Minibinder edits at a helix and loop of a Hyphomicrobiales VOC domain-containing protein

A surface made largely of small side chains offers a binder little to grip, and any charges on it are costly to shield from water. This site on a VOC domain-containing protein from Hyphomicrobiales posed both problems. It consisted of an alanine-rich helix bearing two acidic residues and an arginine, followed by a short, uncharged loop.

Target sequence: MATPTYTCDHVHLRSRDAVAAGRFYVETFGARETARIGAPVSRVVLDLGGLTLFIEQVGPEMAPAATPPHRGIEHLGLRVPDIEAAVADLTARGIALVAGITQVNPNLRTAFLDGPDGVRIEVLERKAA

Starting minibinder, 64 residues: DKKIEKVIREIRRALRKSKLFELKSVRRAGDRVEIRFRNRKLGVKYKLKLYYNAAKIFLKRLKQ

Predicted structure:
């Protein structure tokens, strides 16, 4: 029997302030808010460059994010055509970088920042092989 | 090139006026602009080396 076909549907995030977290991804990375659920809001849904993000509102009692590096999903990688332009934009907005532009190999440069709720974000520029 | 020197002067002027950032230095570093500055609120220091197009994006964002 053949393996069933799967596609990636979404990544689920939890946040102490789902609306503010959603705004961060919209304003910083050009995500589009596609849905807002609940009154008061319990979930925000985004399209981030073709990736669906669910951001669920949770209370302060929920355990905080683990501090990188850790096992499991450790960061979200966002590809950009020009990492120098991206870092210029991010830093001029007042966003702190966890790590500045690093040449990982001849075809890959990366930079890291933290988003809302401790989500580690990698921004990367990858040359075609 | 004269356009790199112009963008350096404009970035320096914008950072000097900034309430958010403290200017440390802006200079030409080969084909790039080296910008050193500090976020006053967070205390975070930055050292960026940006080719011309990225330096213009930085300047545009500073003016907003």
């Amino acid at each position: 029997m053949a393996t069933p076909t799967y596609t990636c549907d979404h990544v689920h995030l939890r946040s102490r302030d789902a609306v503010a977290a959603g705004r961060f991804y919209v304003e910083t990375f050009g995500a589009r808010e596609t849905a807002r659920i609940g009154a008061p809001v319990s979930r925000v849904v985004l399209d981030l460059g073709g990736l669906t993000l669910f951001i669920e509102q949770v209370g302060p009692e929920m355990a905080p994010a683990a501090t990188p590096p850790h096992r499991g999903i450790e960061h979200l990688g966002l590809r950009v055509p020009d990492i120098e332009a991206a870092v210029a934009d991010l830093t001029a907005r007042g966003i702190a970088l966890v790590a500045g532009i690093t040449q990982v190999n001849p075809n890959l440069r990366t930079a890291f920042l933290d988003g809302p709720d401790g989500v580690r974000i990698e921004v990367l520029e990858r040359k075609a092989a | 090139d004269k356009k790199i020197e112009k963008v350096i002067r404009e970035i320096r002027r914008a950072l000097r006026k900034s309430k958010l950032f403290e200017l440390k230095s802006v200079r030409r570093a080969g084909d790039r602009v080296e910008i050193r500055f500090r976020n006053r609120k967070l205390g975070v220091k930055y050292k960026l080396k940006l080719y011309y197009n990225a330096a213009k994006i930085f300047l545009k964002r500073l003016k907003q």

All structures and changes in binding described here were computed, and none was measured. In the starting model, the binder's three strands and second helix covered the target's helix from E84 to R93 and its loop from G94 to A96. Each mutant was made from, and compared with, the best design up to that point, called the template.

The binder carrying I57→K showed a large predicted loss of affinity in comparison to the template. I57, on the binder's second helix, had rested against the target's A85 and D89, and the mutant could not be placed reliably. Lysine might have paired with D89, but it apparently could not replace a branched, nonpolar side chain there.

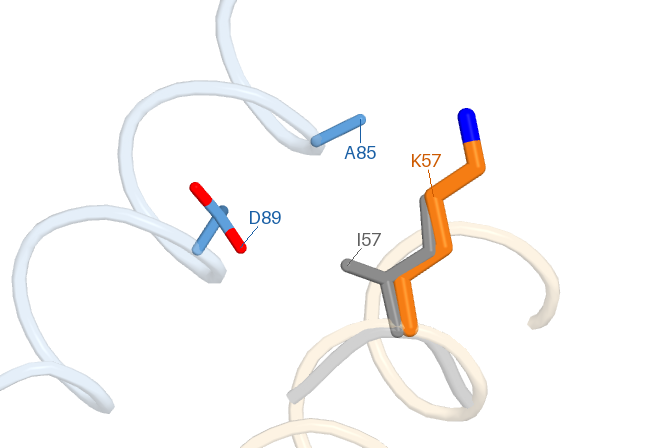
I57→K laid onto the template's pose, with the old side chain in gray, the new one in orange and target A85 and D89 in blue. Each close-up shows one of several predicted models, with close polar atoms joined by dashes; a bond that most other predictions lack is treated as absent in the text.

Modeling suggested that R32→Y/R61→D greatly loosened binding, leaving no dependable bound arrangement. Both arginines had formed salt bridges, R32 from the second strand to target E84 and R61 from the second helix to target D89. Removing both positive charges and setting an acid beside D89 probably spoiled the electrostatic match, though the cost could not be divided between the edits.

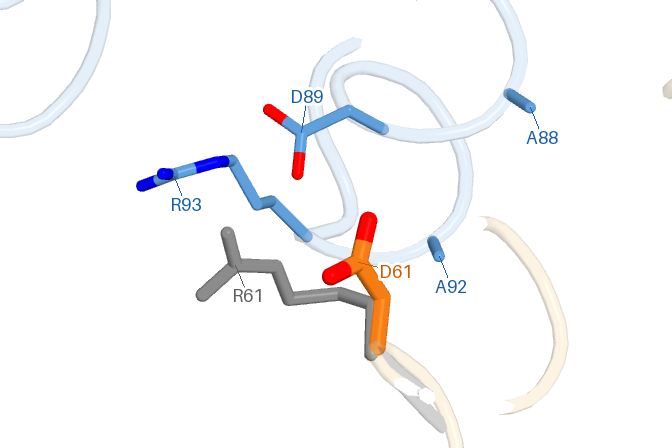
R61→D laid onto the template's pose, beside target A88, D89, A92 and R93.

The F58→E mutant was predicted to associate far less readily than the template. F58, on the second helix, had covered the target's A88 and A92, and no convincing complex emerged without it. Alanine methyl groups suit a broad nonpolar ring, whereas a carboxylate would likely give up its water there and get nothing in return.

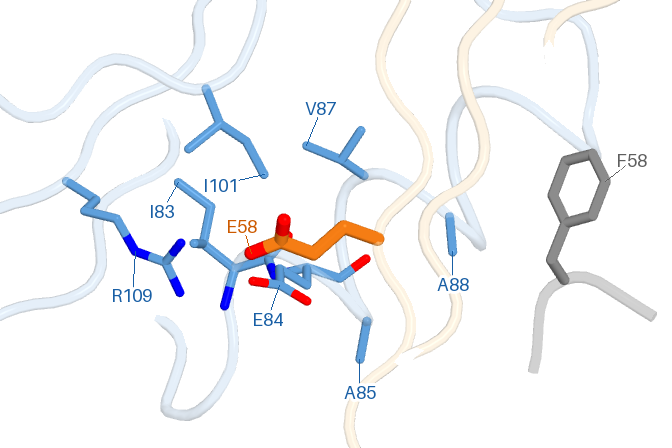
F58→E laid onto the template's pose, with target residues including E84, A85, V87 and A88.

With F21→I/K49→E, computed affinity fell steeply, and the binder's position became uncertain. F21, on the first strand, had lain against target A92 and G94 where the helix ended. K49, on the third strand, had only grazed target E84. The smaller side chain at 21, a new negative charge near E84, or both may have been responsible.

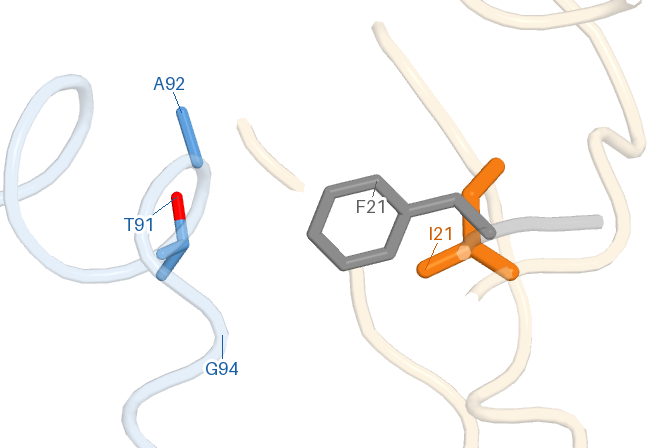
F21→I laid onto the template's pose, near target T91, A92 and G94.

The modeled complex suggested that F21→L/K49→L loosened binding. L21 kept contact with target A92 but not G94, and L49 stayed at the fringe of target E84. Nearby, the binder's F37 replaced L48 against target T91, its L42 replaced V44 against target A96, and its Y46 moved a hydrogen bond from the target backbone at I95 to L97. Leucine may have filled the space at the helix end less well than phenylalanine, but neither edit was tried alone.

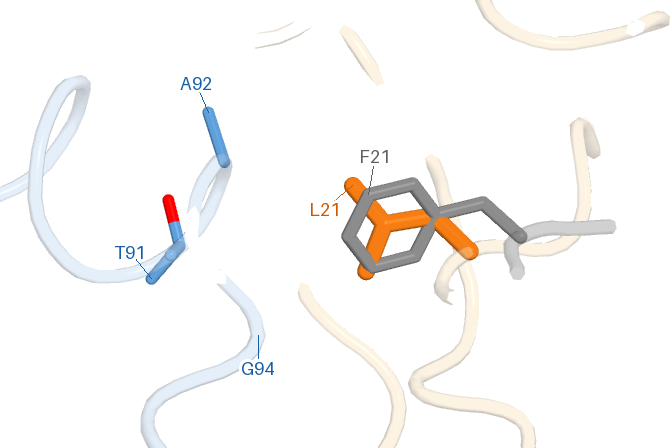
F21→L with target T91, A92 and G94.

The V44→S/Y46→L mutant was expected to bind much less readily, and no trustworthy placement was found for it. On the third strand, V44 had touched target A96, while Y46 had leaned on target T91 and hydrogen-bonded to the backbone of I95. Serine offered less nonpolar surface and leucine had no hydroxyl, so together they probably weakened the hold on the target's loop.

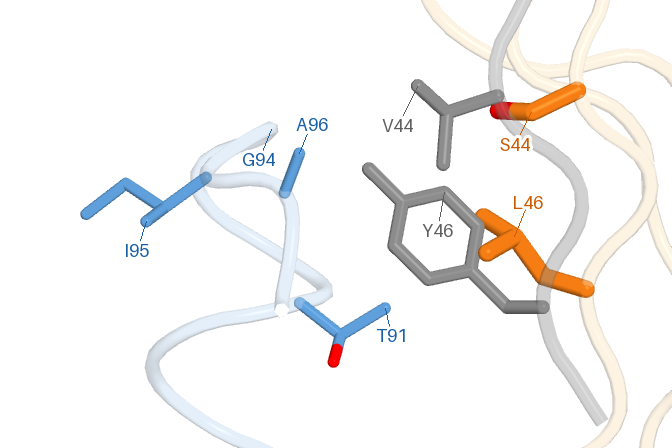
V44→S/Y46→L with target T91, G94, I95 and A96.

R61→K brought a large predicted loss of affinity. The binder's arginine had bridged to target D89 and lain along A92 and R93, despite the like charge of R93. The lysine mutant had no well-defined binding mode. Because the charge was conserved, the result pointed to arginine's longer reach or its flat guanidinium group, which can both hydrogen-bond to a carboxylate and lie against neighboring atoms.

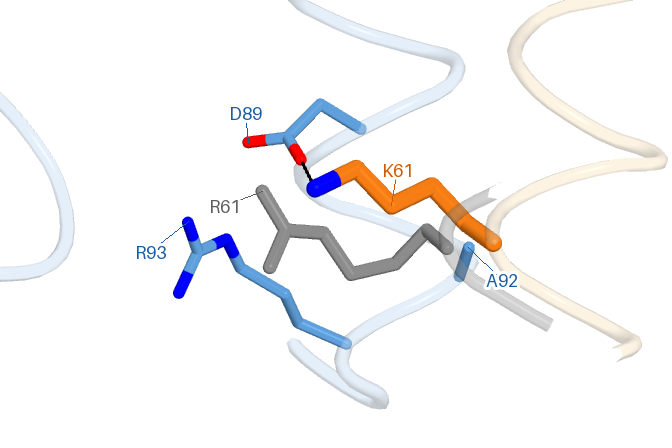
R61→K with target D89, A92 and R93.

According to the model, L48→Q/R61→G loosened binding severely and left the complex ill defined. L48, on the third strand, had contacted target T91, and glutamine made that spot polar. Glycine removed the salt bridge to target D89 and may also have destabilized the binder's helix. Given the result for R61→K, losing the arginine could have been enough by itself.

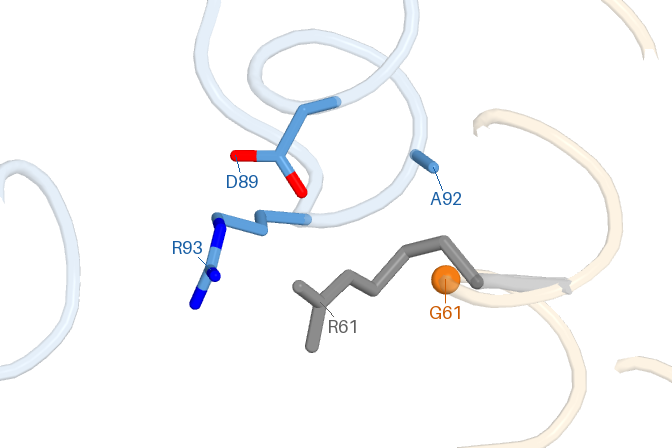
R61→G with target D89, A92 and R93.

The F37→R/F58→L mutant was computed to associate far less readily, with no reliable fit to the target. F37, on the second strand, had only skimmed target T91, whereas F58 had covered target A88 and A92. Leucine may have covered those alanines poorly, and arginine may have brought a charge into largely nonpolar surroundings. The two effects were not separated.

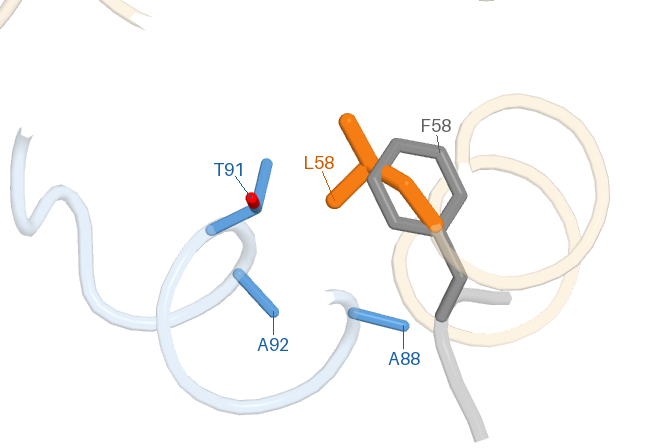
F58→L with target A88, T91 and A92.

In comparison to the template, the binder carrying R32→H lost predicted affinity. The salt bridge to target E84 gave way to a glancing contact. Histidine is shorter than arginine and mostly uncharged at neutral pH, which probably made it a poor partner for the glutamate.

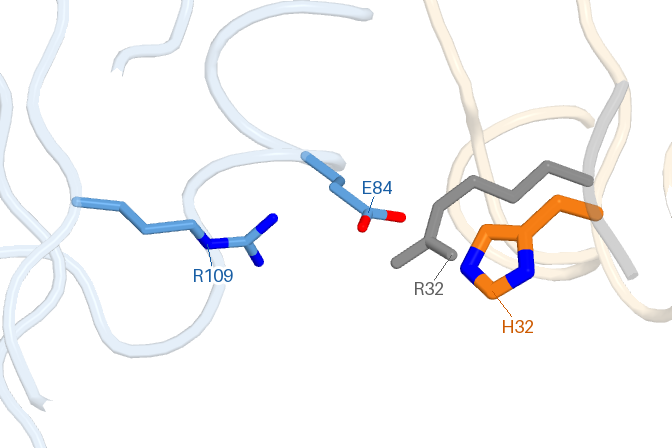
R32→H with target E84 and R109.

The modeled complex indicated that Y46→W loosened binding. Tyrosine had engaged target T91 and the backbone of I95, but tryptophan lay farther along the target, against L97, A99 and G100. The binder's V44 also parted from target A96. The larger ring's new contacts apparently did not repay the loss of the original fit and hydrogen bond.

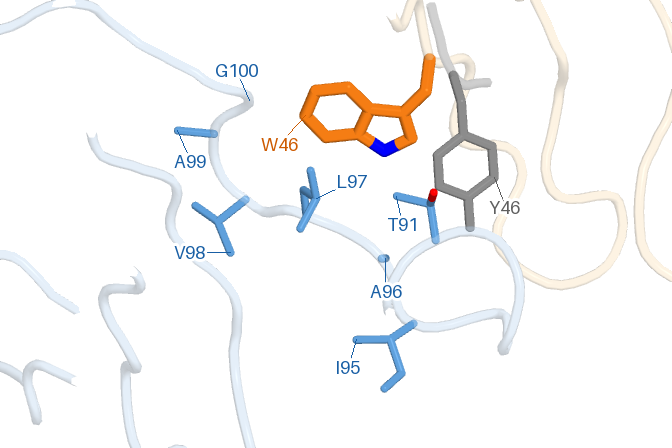
Y46→W with target T91 and the stretch from I95 to G100.

The K49→N/L50→V mutant was predicted to associate more readily, and it became the template. On the third strand, N49 remained marginal to target E84, while V50 kept leucine's contact with E84 and gave up the one with A88. The binder's L48 shifted from target T91 to A88, V44 left target A96, and Y51 no longer pressed against target E84. These contacts did not readily explain the gain. Valine's preference for strands may have helped, as may removal of the lysine.

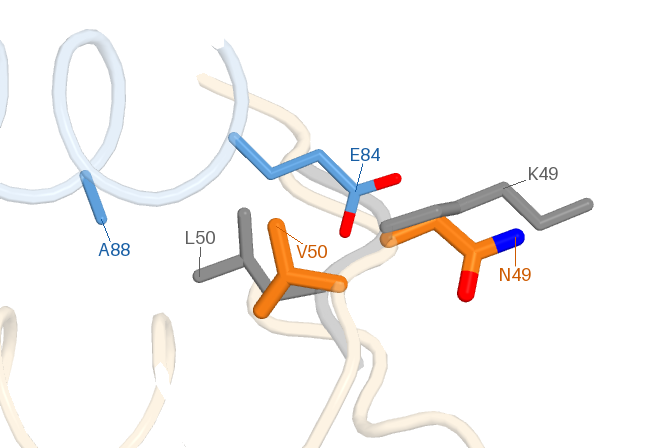
K49→N/L50→V with target E84 and A88.

The binder carrying Y51→S showed a predicted gain in affinity over this new template, and the edit was carried forward. This loop residue hydrogen-bonded to target E84 through its own backbone, so serine preserved the bond. The only other change was that the binder's L48 drew away from target A88, leaving no contact to account for the gain. A small polar side chain may simply have suited the loop better than a bulky ring.

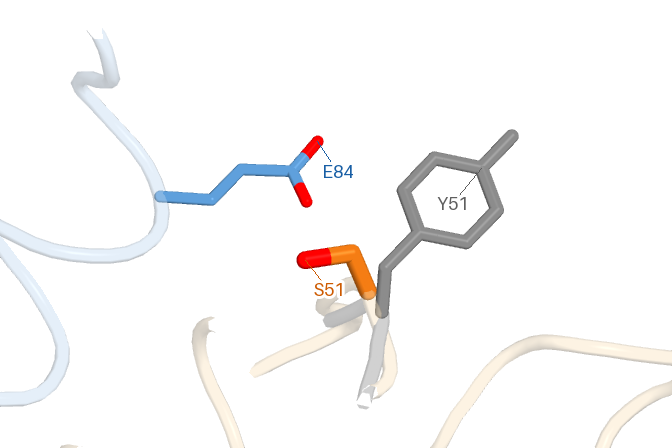
Y51→S with target E84.

Modeling suggested that Y46→L/N53→R loosened binding, so the template stayed unchanged. On the second helix, R53 formed a salt bridge with target D82, which asparagine had hardly reached. However, L46 lost tyrosine's contact with target T91, and the binder's F37 and L62 came away from target T91 and A92, respectively. An ion pair at the rim seemed insufficient to offset poorer coverage of the helix.

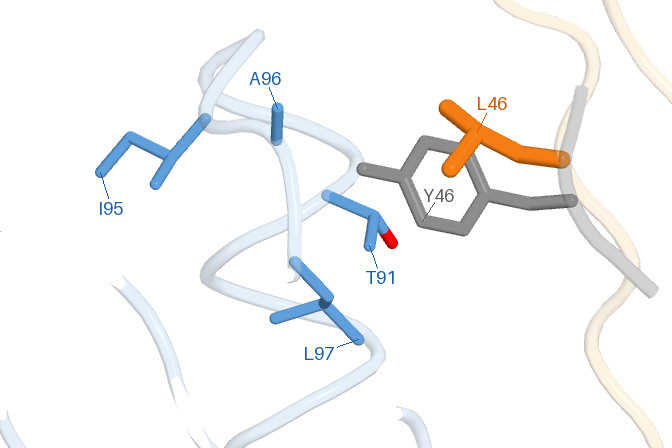
Y46→L with target T91, I95, A96 and L97.

The L42→M/S51→N mutant was expected to associate less readily than the template. N51 kept the backbone hydrogen bond to target E84 and added one from its side chain. In another binder loop, M42 lost leucine's faint contact with target G94 and A96, and nearby N39 lost its hydrogen bond to the backbone of target G94. That disturbance may have outweighed the new bond, although asparagine could also have fitted less well than serine.

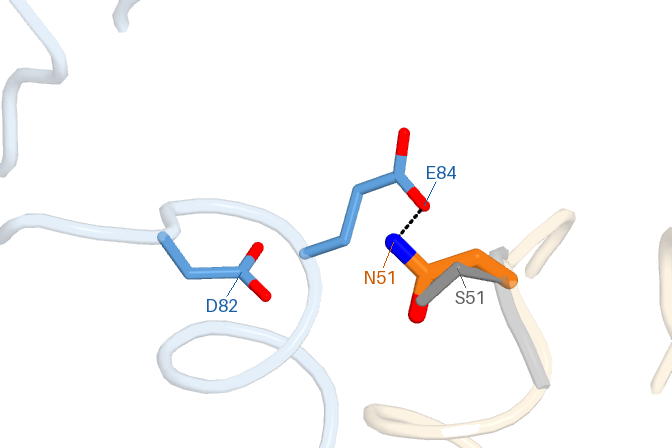
S51→N with target D82 and E84.

F21→M/L48→F produced a large computed loss of affinity. M21 reached target A92 but not G94, as leucine had done earlier. F48 settled against target V87 and T91, which L48 had only brushed, so closer contact did not guarantee a better design. The ring at 48 may have crowded the interface, or the ring at 21 may have been needed to cover the helix end.

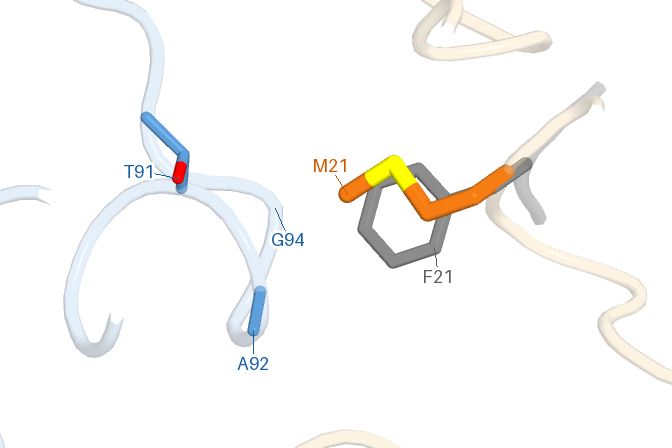
F21→M with target T91, A92 and G94.

The modeled complex suggested that R32→G weakened binding. Glycine made no lasting contact with the target, so the salt bridge to E84 disappeared, and the binder's F37 also left target T91. Together with the histidine result, this implied that the ion pair was useful, although glycine may have made the strand more flexible as well.

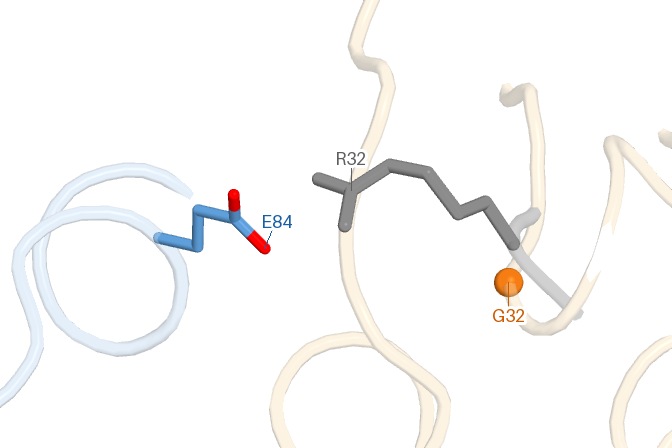
R32→G with target E84.

The Y46→K mutant was predicted to associate far less readily than the template. Lysine did not take over tyrosine's contact with target T91 or find another stable partner. Target G94 also lost both its contact with the binder's F21 and its hydrogen bond from N39. The tyrosine ring therefore seemed to support the neighboring side chains at the target's loop in a way that a flexible, charged chain could not.

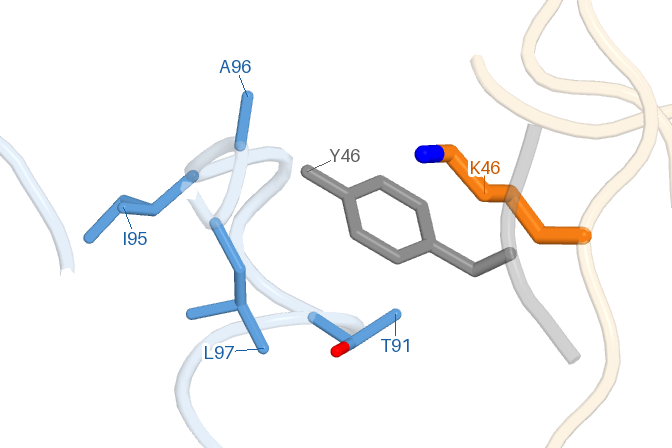
Y46→K with target T91, I95, A96 and L97.

The binder carrying L20→M/I57→V gained predicted affinity and became the template. In a binder loop, M20 lightly touched target R93 as well as G94, where leucine had grazed only G94. V57 retained isoleucine's contacts with target A85 and D89 and, unlike the earlier lysine, kept the position branched and nonpolar. Such small differences did not explain the gain, and neither edit could be credited alone.

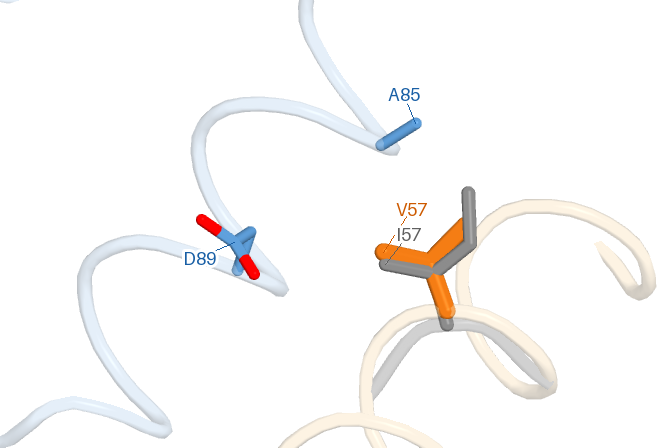
I57→V with target A85 and D89.

That mutant was the best design overall. It carried L20→M/K49→N/L50→V/Y51→S/I57→V, had a confidently modeled interface, and was predicted to bind far better than the starting minibinder.

Final sequence: DKKIEKVIREIRRALRKSKMFELKSVRRAGDRVEIRFRNRKLGVKYKLNVSYNAAKVFLKRLKQ

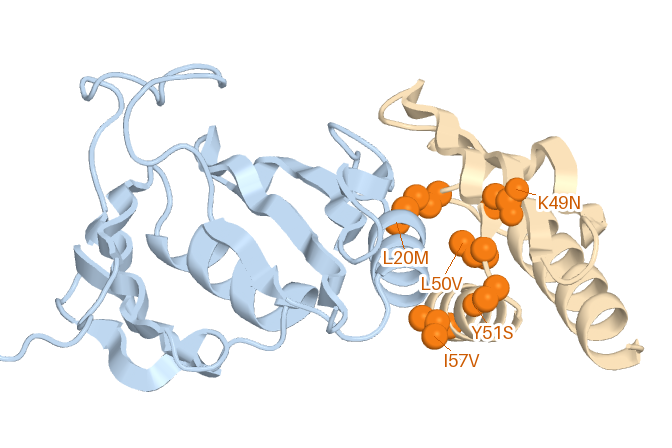
The whole final complex, with the target in pale blue, the binder in pale orange and the side chains that differed from the start as orange spheres.

The predictions favored a binder that covered the target's small side chains with nonpolar groups and met its acids with arginines. In the final model, the binder's F58 lay over target A88 and A92, supported by L48 and L62, while R32 paired with target E84 and R61 with target D89. At the helix end, the binder's F21 covered target A92 and G94, F37 and Y46 rested on target T91, and N39 and Y46 hydrogen-bonded to the backbone of target G94. Near target E84 and A85, the favored designs had compact side chains, with valine at binder positions 50 and 57 and serine at 51. Of those three edits, only the serine was tested alone.

The predictions disfavored putting a charge at binder positions 46, 57 or 58, enlarging Y46 to tryptophan, and giving up either arginine, even for lysine at 61. Mutants with an aliphatic residue in place of the ring at 21, 46 or 58 also fared worse, though each carried a second edit. New salt bridges or hydrogen bonds at the rim brought no net benefit when contacts at the helix end or loop were lost with them. The favored course was to keep the aromatic residues and both arginines and to make modest changes in size around them.